# Fitting a minibinder to a DUF4440 domain-containing protein

How should a helix meet a surface where oily and charged groups lie side by side? This site on a DUF4440 domain-containing protein mixes phenylalanine rings with glutamines, arginines and an aspartate. Covering a ring releases water favorably, while covering a polar group is costly unless it finds a new partner.

Target sequence: MNRYFQEVIDAHHLISDVLGKQDASGDKRSQLLSRFDHGFIMIAPTGAIFDHQQLVDFFEQQQGSRPGLKITLFDFILIAEDEKNAIIAYKERQDFPDKPSTLRYSTLVFSHEQGRLQWRHLHETFLPL

Starting minibinder: QRFKSREDFERRFARFAERLRAQYQELARRTGMSPEEAERKFRRALAIQKIVRQEPFAEQQLLLARR

Structure prediction before any mutation:
């Protein structure tokens, strides 16, 4: 498994746990947030922009807010890579027990920090299913 | 389905925002939190709620665009 793709998978396992109320402790939230560079920016499918602090606030406020959420990741692409950065794309389907599924196409920029991947920038759009 | 327009969404969100503010003011009265701290907490919470509540509206527009 490509290490960038595995990182996205691992992070989304944590996201699924935090939003779905499967993590009874703050440890998973801390593990998740440690993966994001403090200069991280996300552009959500709505066009909303999250900075790092707003990402922290989001996971704190929204813990357990999406019970039964299932996340499926697929169609990973390595767009570009050098010694300091990597850019990937992938698709994300979110399934819910009581509302329609959604599909997103994401472009994600990593930076390398002392052998660790740090999420630097994420841009998502909604796709039709 | 839930929203007739952008204006409808914004009107409903404004009503929610007033209810949320009242909740933070009540929390401040019960706990002794300063009014300034309550306003800061309210503003941070409201910013996230605005983002979260816009997602269903965007999903609705995407589904309608497919038709």
């Amino acid at each position: 498994m490509n290490r960038y793709f595995q990182e996205v998978i691992d992070a989304h396992h944590l996201i699924s746990d935090v939003l779905g109320k499967q993590d009874a402790s703050g440890d998973k939230r801390s593990q998740l947030l440690s993966r994001f560079d403090h200069g991280f920016i996300m552009i959500a499918p709505t066009g909303a922009i999250f900075d790092h602090q707003q990402l922290v606030d989001f996971f704190e406020q929204q813990q357990g807010s999406r019970p039964g959420l299932k996340i499926t990741l697929f169609d990973f692409i390595l767009i570009a890579e050098d010694e300091k950065n990597a850019i990937i794309a992938y698709k994300e389907r979110q399934d819910f027990p009581d509302k329609p599924s959604t599909l997103r196409y994401s472009t994600l920029v990593f930076s390398h920090e002392q052998g660790r991947l740090q999420w630097r920038h994420l841009h998502e759009t909604f796709l039709p299913l | 389905q839930r929203f007739k327009s952008r204006e409808d969404f914004e009107r409903r969100f404004a009503r929610f925002a007033e209810r949320l503010r009242a909740q933070y003011q009540e929390l401040a009265r019960r706990t002794g939190m300063s009014p300034e701290e309550a306003e800061r907490k309210f503003r941070r919470a409201l910013a996230i709620q605005k983002i979260v509540r816009q997602e269903p509206f965007a999903e609705q527009q995407l589904l309608l665009a497919r038709r």

The 67-residue binder presents its second helix to the site. The earlier turns of its contact face meet a target helix carrying Asp57, Phe58, Gln61 and Gln62, and the later turns reach target strand residues Thr102, Arg104 and Phe126. All swaps are in the binder, on this second helix unless stated otherwise. Every structure and outcome here is computed rather than measured.

## Round 1

Arginine 44 goes to glycine, isoleucine 51 to valine and leucine 62 to tyrosine. On the target, the arginine forms a salt bridge with Asp57, the isoleucine touches Ala48 and Phe50, and the leucine meets Phe126.

For this variant, the predicted strength of binding shrinks, and the starting design stays. No reliable bound arrangement emerges. Glycine cannot form the bridge and tends to loosen helices, though the other swaps may contribute.

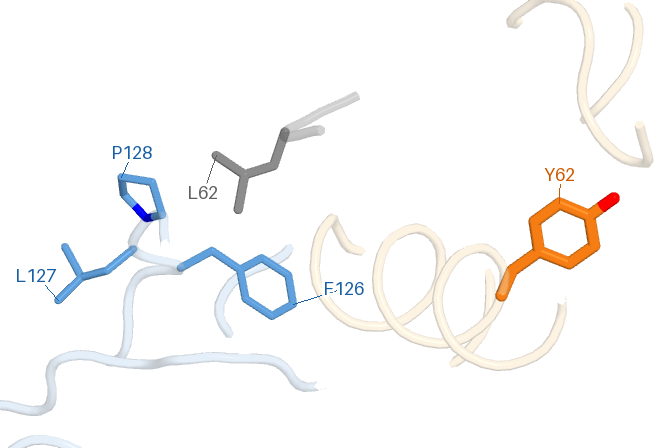
Leucine 62 (gray) to tyrosine (orange), overlaid on the earlier pose, with target Phe126, Leu127 and Pro128 in blue. Only one of the repeated predictions is pictured each time, with dashes for its possible hydrogen bonds; the description keeps to bonds found in a majority of the models.

## Round 2

The only swap is glutamate 59 to valine. The glutamate lies against target Thr102 and Phe126.

This swap is worth a look, because it improves predicted binding, and it enters the running best. Val59 keeps the contact with target Phe126, while binder Glu55 gains that ring and loses its bridge to target Arg66. A nonpolar side chain probably suits this aromatic neighbor better than an unpaired charge does.

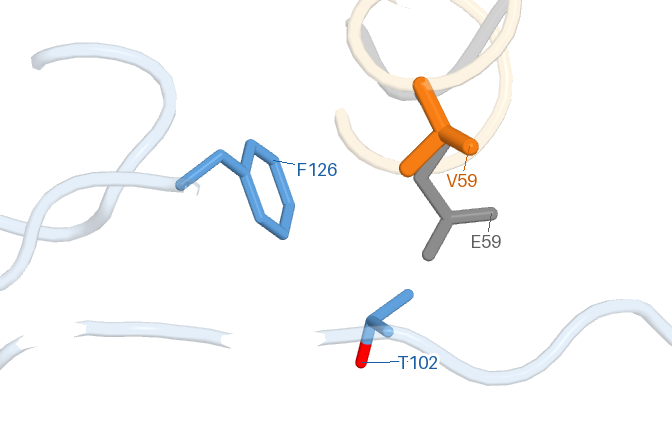
Glutamate 59 to valine, beside target Thr102 and Phe126.

## Round 3

Isoleucine 48 to lysine comes with isoleucine 51 to leucine. Binder Ile48 rests on target Gln54, Asp57, Phe58 and Gln61, and binder Ile51 on target Ala48 and Phe50.

Carrying both, the design is predicted to bind far more weakly than the running best. Its placement becomes uncertain. Burying lysine's charge against a ring could be costly, as could leucine's different branching.

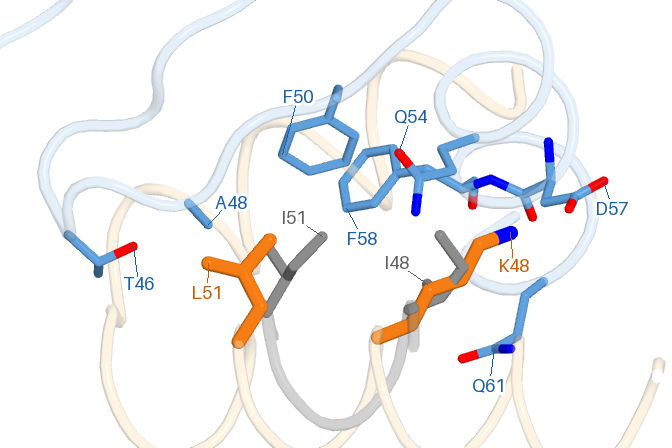
Isoleucine 48 to lysine and isoleucine 51 to leucine, overlaid on the earlier pose near target Phe50, Asp57 and Phe58.

## Round 4

This round changes arginine 44 to asparagine, isoleucine 51 to tyrosine and valine 52 to threonine. The arginine pairs with target Asp57, the isoleucine covers target Ala48 and Phe50, and the valine meets target Phe58 and Gln62.

For this variant, computed binding strength falls sharply. With no dependable model of the complex, the cause is open: a lost charge, added bulk and a hydroxyl beside a ring are all candidates.

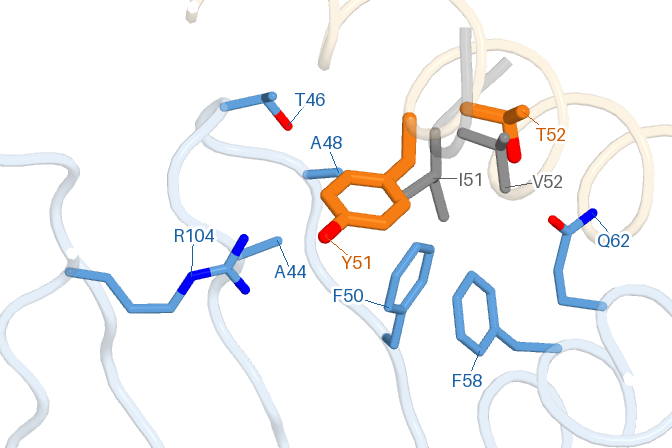
Isoleucine 51 to tyrosine and valine 52 to threonine, with target Phe50, Phe58 and Gln62.

## Round 5

The swaps are arginine 44 to lysine, glutamine 49 to methionine and glutamate 55 to leucine. On the target, the arginine bridges to Asp57, the glutamine hydrogen-bonds to Gln61, and the glutamate pairs with Arg104 while touching Phe126.

The set is worth a look, because it severely impairs predicted binding. The binder finds no convincing position. Lysine keeps the positive charge, but methionine and leucine cannot reproduce the old polar bonds, which may explain the loss.

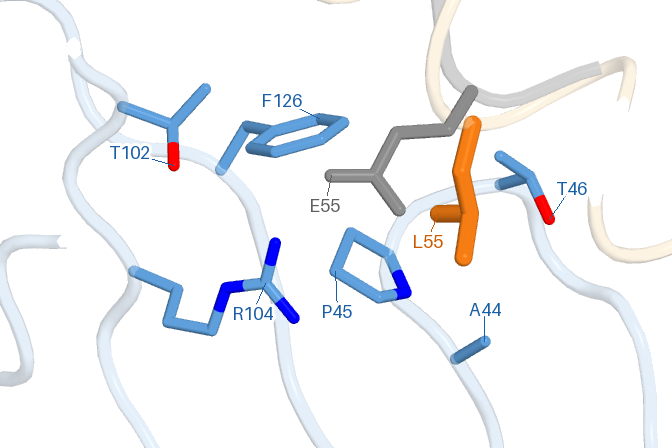
Glutamate 55 to leucine, superimposed on the earlier pose near target Arg104 and Phe126.

## Round 6

Glutamine 49 changes to glutamate, isoleucine 51 to asparagine and valine 52 to isoleucine. Their respective target partners are Gln61, Ala48 with Phe50, and Phe58 with Gln62.

Carrying these swaps, the binder is expected to be much weaker than the running best. Its new contacts cannot be assigned. Asparagine may be too polar for its neighbors, and isoleucine too large for valine's place.

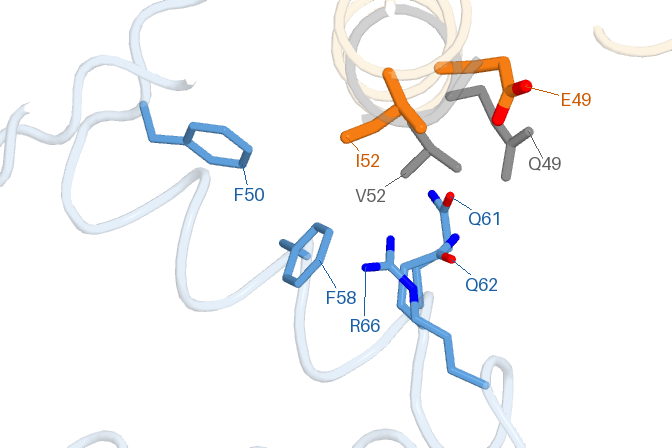
Valine 52 to isoleucine and glutamine 49 to glutamate, overlaid on the earlier pose by target Phe58, Gln61 and Gln62.

## Round 7

Isoleucine 48 to valine joins glutamine 54 to glutamate and valine 59 to alanine. The isoleucine sits on the target helix around Phe58, the glutamine touches target Thr46, and the valine touches target Phe126.

For this variant, predicted binding strength persists at about the same level, so the running best is unchanged. Binder Val48 loses target Gln54 but keeps its other partners, and the other new residues retain their contacts. Each swap may be harmless, or their effects may cancel.

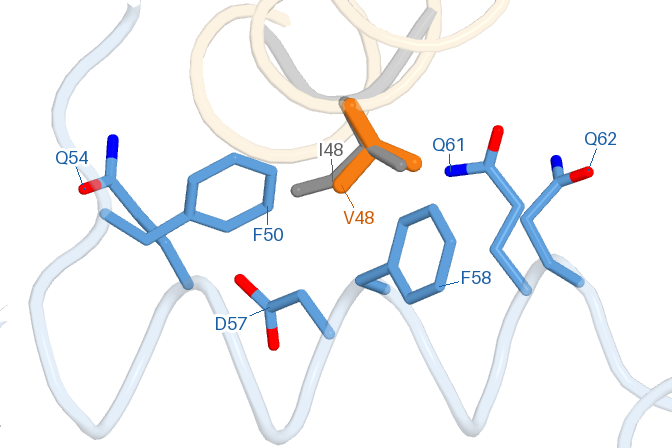
Isoleucine 48 to valine, among target Gln54, Asp57, Phe58 and Gln61.

## Round 8

Valine 52 to isoleucine is now tried alone. The valine nestles against target Phe58 and Gln62.

The swap deserves attention, because it impairs modelled binding and leaves no trustworthy pose. Both side chains are nonpolar and branch next to the backbone, so the extra carbon is the likely trouble, suggesting a snug space.

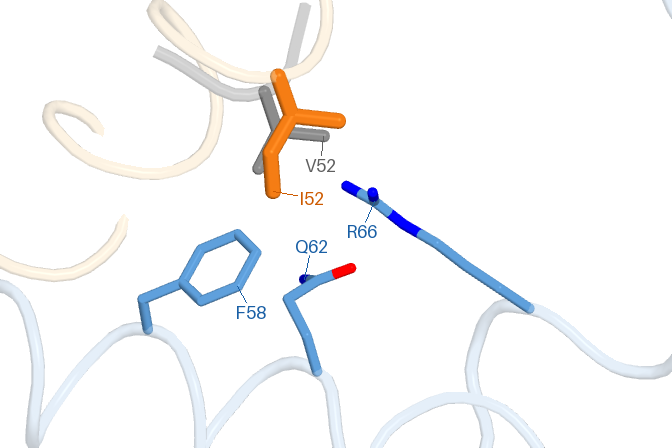
Valine 52 to isoleucine, with target Phe58, Gln62 and Arg66.

## Round 9

Glutamine 54 to glutamate returns, with leucine 63 to aspartate. The glutamine touches Thr46 in a target loop, while the leucine has no lasting target contact.

Carrying this pair, the binder is predicted to be stronger than the running best and replaces it. Glu54 still touches target Thr46, binder Asp63 has no steady partner, and binder Leu62 gains target Leu127. That packing might help, as might extra negative charge on an arginine-rich binder, but neither swap can be credited alone.

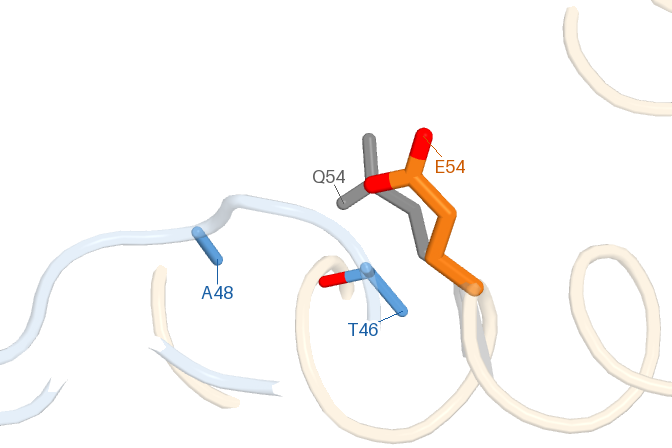
Glutamine 54 to glutamate, near target Thr46 and Ala48.

## Round 10

Glutamine 49 goes to arginine and leucine 62 to glycine. The glutamine hydrogen-bonds to target Gln61, and the leucine spans target Phe126, Leu127 and Pro128.

For this variant, expected binding strength shrinks greatly, and the complex is poorly defined. Glycine removes the leucine's whole packing surface and may fray the helix, while arginine may fit badly in glutamine's place.

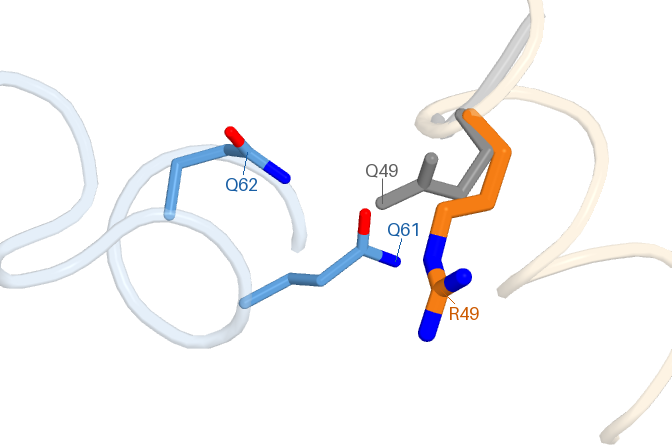
Glutamine 49 to arginine, beside target Gln61 and Gln62.

## Round 11

The swaps are phenylalanine 3 to tryptophan, in a loop, isoleucine 48 to valine, and proline 56 to aspartate. Only the isoleucine steadily touches the target, at Gln54, Asp57, Phe58 and Gln61.

The trio is worth a look, because it greatly improves predicted binding, and all three swaps carry forward. Val48 keeps target Asp57, Phe58 and Gln61. Binder Val59 gains target Thr102, and binder Asp63 gains target Pro100. Meanwhile, binder Ile51, Ala58 and Leu62 ease away from target Ala48, Phe126 and Leu127, respectively.

These exchanges hardly explain so large a gain. Proline disrupts a helix's backbone hydrogen bonding, so replacing it may let the helix settle better, but no variant tests that separately.

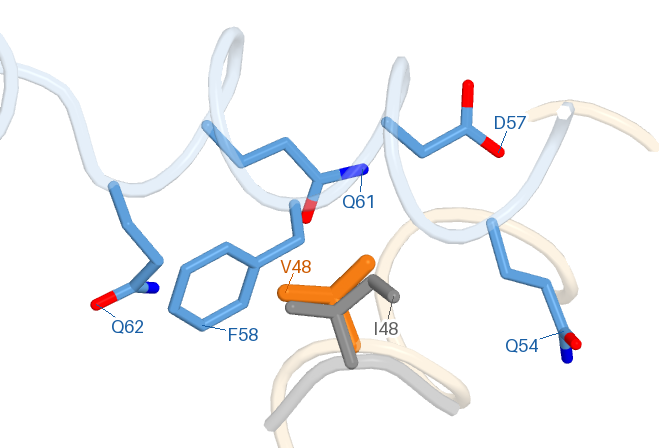
Isoleucine 48 to valine, facing target Asp57, Phe58 and Gln61.

## Round 12

Valine 52 to leucine is paired with leucine 62 to valine. The original valine meets target Phe58 and Gln62, and the original leucine meets target Phe126.

Carrying this exchange, the binder is predicted to be far weaker than the running best. Binder Leu52 keeps the same neighbors, while binder Val62 loses steady contact. One side chain is plausibly too long and the other too short, although overall composition is unchanged.

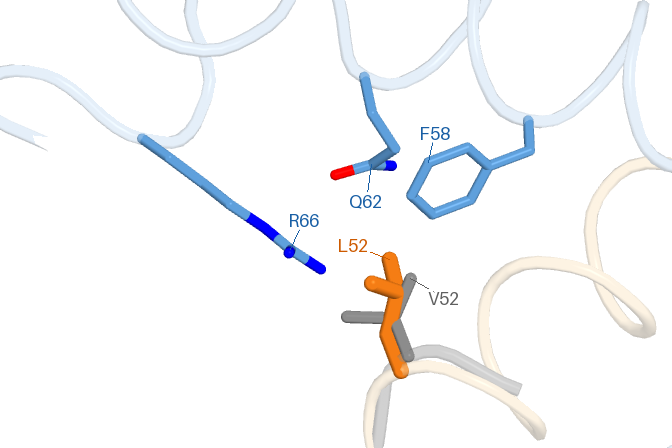
Valine 52 to leucine, with target Phe58, Gln62 and Arg66.

## Round 13

Arginine 44 goes to tyrosine, glutamate 55 to tyrosine and aspartate 63 to lysine. On the target, the arginine pairs with Asp57, the glutamate meets Arg104 and Phe126, and the aspartate touches Pro100.

For this variant, modelled binding strength drops steeply, and no clear docking remains. Neutral tyrosines cannot replace the salt bridges, a likely cost, and the charge reversal may add to it.

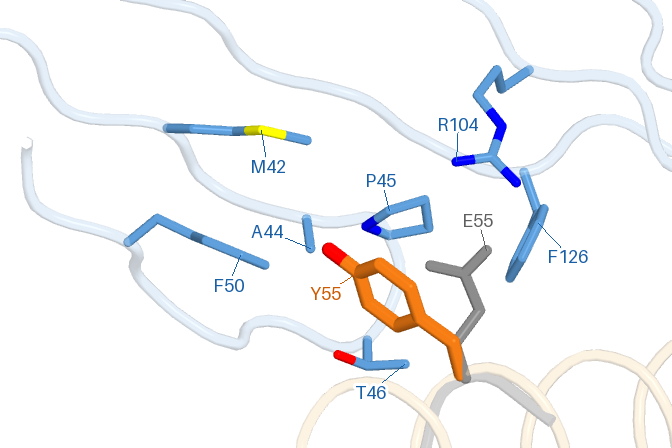
Glutamate 55 to tyrosine, superimposed on the earlier pose near target Pro45, Arg104 and Phe126.

## Round 14

Valine 52 changes to asparagine and alanine 58 to isoleucine. The valine lies against target Phe58 and Gln62, while the alanine only grazes target Thr46 and Phe126.

The pair merits a look, because it badly impairs predicted binding. Asn52 hydrogen-bonds to target Gln62 and Arg66 but leaves target Phe58. Binder Ile58 presses on target Thr46 and Phe126, and binder Ile51 and Glu54 gain target Phe58 and Thr46, respectively. New contacts need not raise predicted affinity: these hydrogen bonds may not repay the cost of stripping water from asparagine.

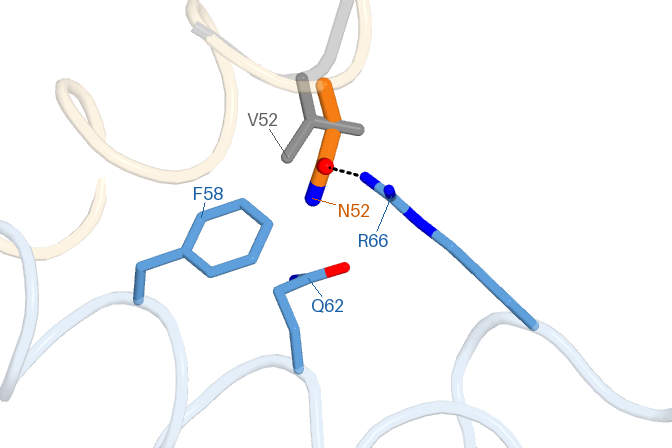
Valine 52 to asparagine, beside target Phe58, Gln62 and Arg66.

## Round 15

This round takes glutamate 54 to aspartate, leucine 62 to phenylalanine and aspartate 63 to glutamate. In order, the old residues brush target Thr46, rest on target Phe126 and touch target Pro100.

Carrying these swaps, the binder is expected to be weaker than the running best. Phe62 spreads across target Phe126, Leu127 and Pro128, but binder Glu63 only skims target Pro100 and Ser101, and binder Asp54 stays marginal. Looser contact at position 63, or aspartate's poor helix-forming tendency at 54, may outweigh anything the ring adds.

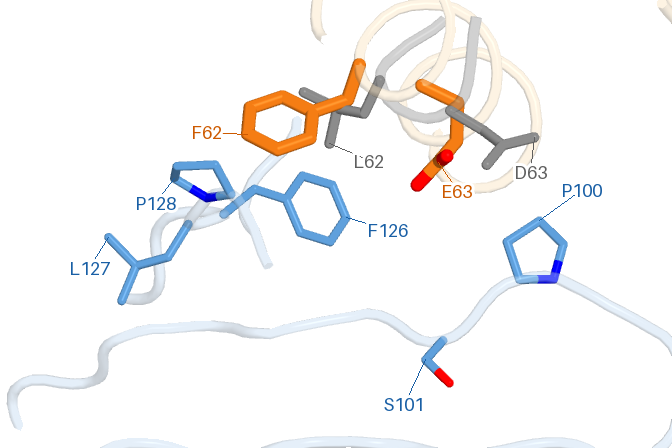
Leucine 62 to phenylalanine and aspartate 63 to glutamate, with target Pro100, Phe126, Leu127 and Pro128.

## Round 16

Valine 48 to tyrosine accompanies isoleucine 51 to aspartate. The valine contacts target Asp57, Phe58 and Gln61, and the isoleucine covers target Phe50.

For this variant, predicted binding strength shrinks drastically, without a credible bound pose. Tyrosine may crowd the target helix, while aspartate would put a charge against a nonpolar ring.

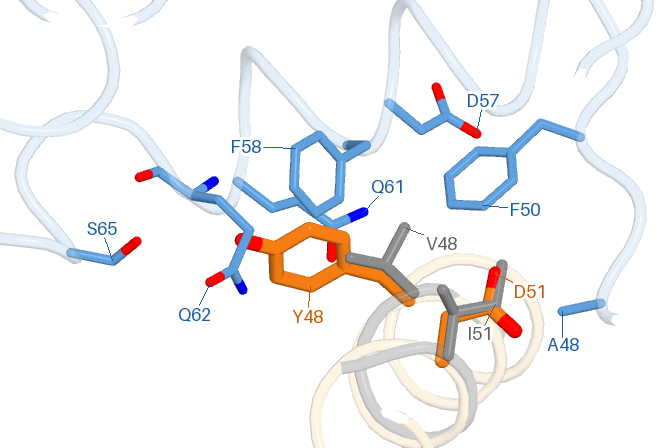
Valine 48 to tyrosine and isoleucine 51 to aspartate, overlaid on the earlier pose by target Phe50, Phe58 and Gln61.

## Round 17

The same positions change again, valine 48 to glutamine and isoleucine 51 to alanine. They start out against the target helix and target Phe50, respectively.

This combination is worth examining, because it strongly impairs computed binding. Gln48 keeps target Phe58 but loses Asp57 and Gln61, and binder Ala51 still reaches target Phe50. A flexible amide and a lone methyl group probably cover these rings less well than branched hydrocarbons do.

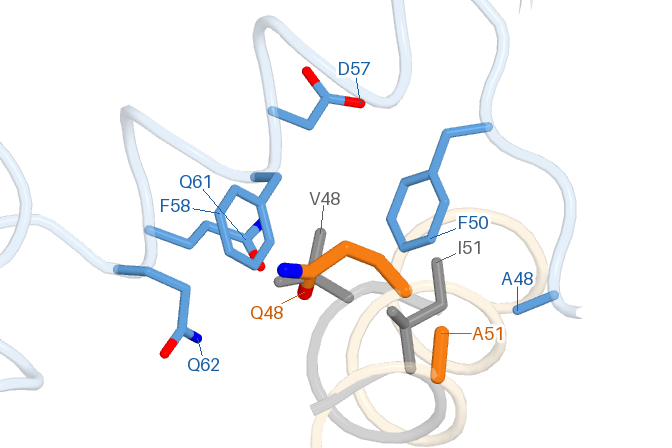
Valine 48 to glutamine and isoleucine 51 to alanine, near target Phe50, Asp57, Phe58 and Gln61.

## Round 18

Valine 48 to tryptophan is tried by itself. The valine sits among target Asp57, Phe58 and Gln61.

Carrying tryptophan, the binder is predicted to be much weaker than the running best and has no settled position on the target. The large ring system probably cannot fit between the two helices.

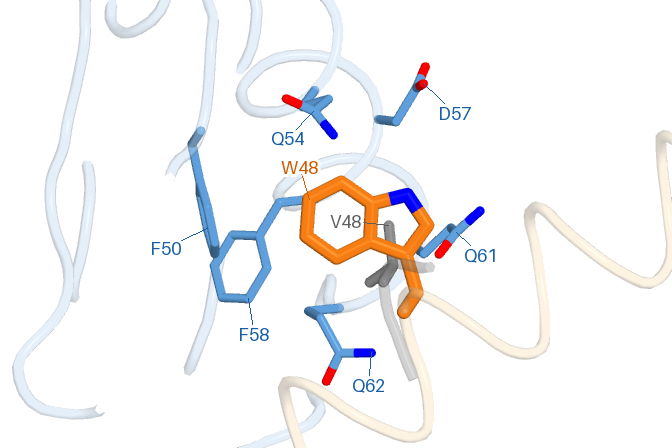
Valine 48 to tryptophan, with target Phe50, Asp57, Phe58 and Gln61.

## What this target wants

The best design comes from round 11 and is predicted to bind far better than the start. It carries phenylalanine 3 to tryptophan, isoleucine 48 to valine, glutamine 54 to glutamate, proline 56 to aspartate, glutamate 59 to valine and leucine 63 to aspartate.

Final sequence: QRWKSREDFERRFARFAERLRAQYQELARRTGMSPEEAERKFRRALAVQKIVREEDFAVQQLDLARR

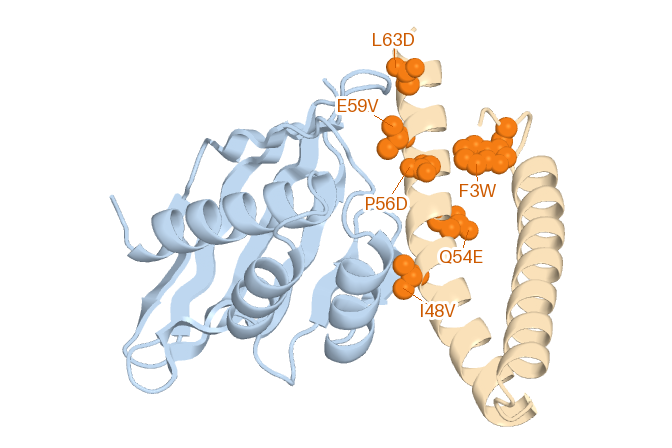
The whole final complex, with the target pale blue, the binder pale orange and side chains that differ from the start as orange spheres.

The predictions favor a stripe of modestly sized hydrocarbon side chains over the target's phenylalanines. Binder position 48 suits valine or isoleucine and position 52 suits valine, both against target Phe58. Binder Ile51 covers target Phe50, while binder Val59 and Leu62 meet target Phe126. Single swaps give the firmest lessons: avoid tryptophan at 48, avoid even the step up to isoleucine at 52, and prefer valine to glutamate at 59.

The favored designs also keep salt bridges from binder Arg44 to target Asp57 and from binder Glu55 to target Arg104. The best one places Asp63 against target Pro100 and has no proline at binder position 56. Evidence for these features comes only from combined swaps, so it is less certain. With the same caution, the predictions argue against polar groups at binder positions 48, 51 and 52, a shorter side chain at 62, and glycine along the contact face.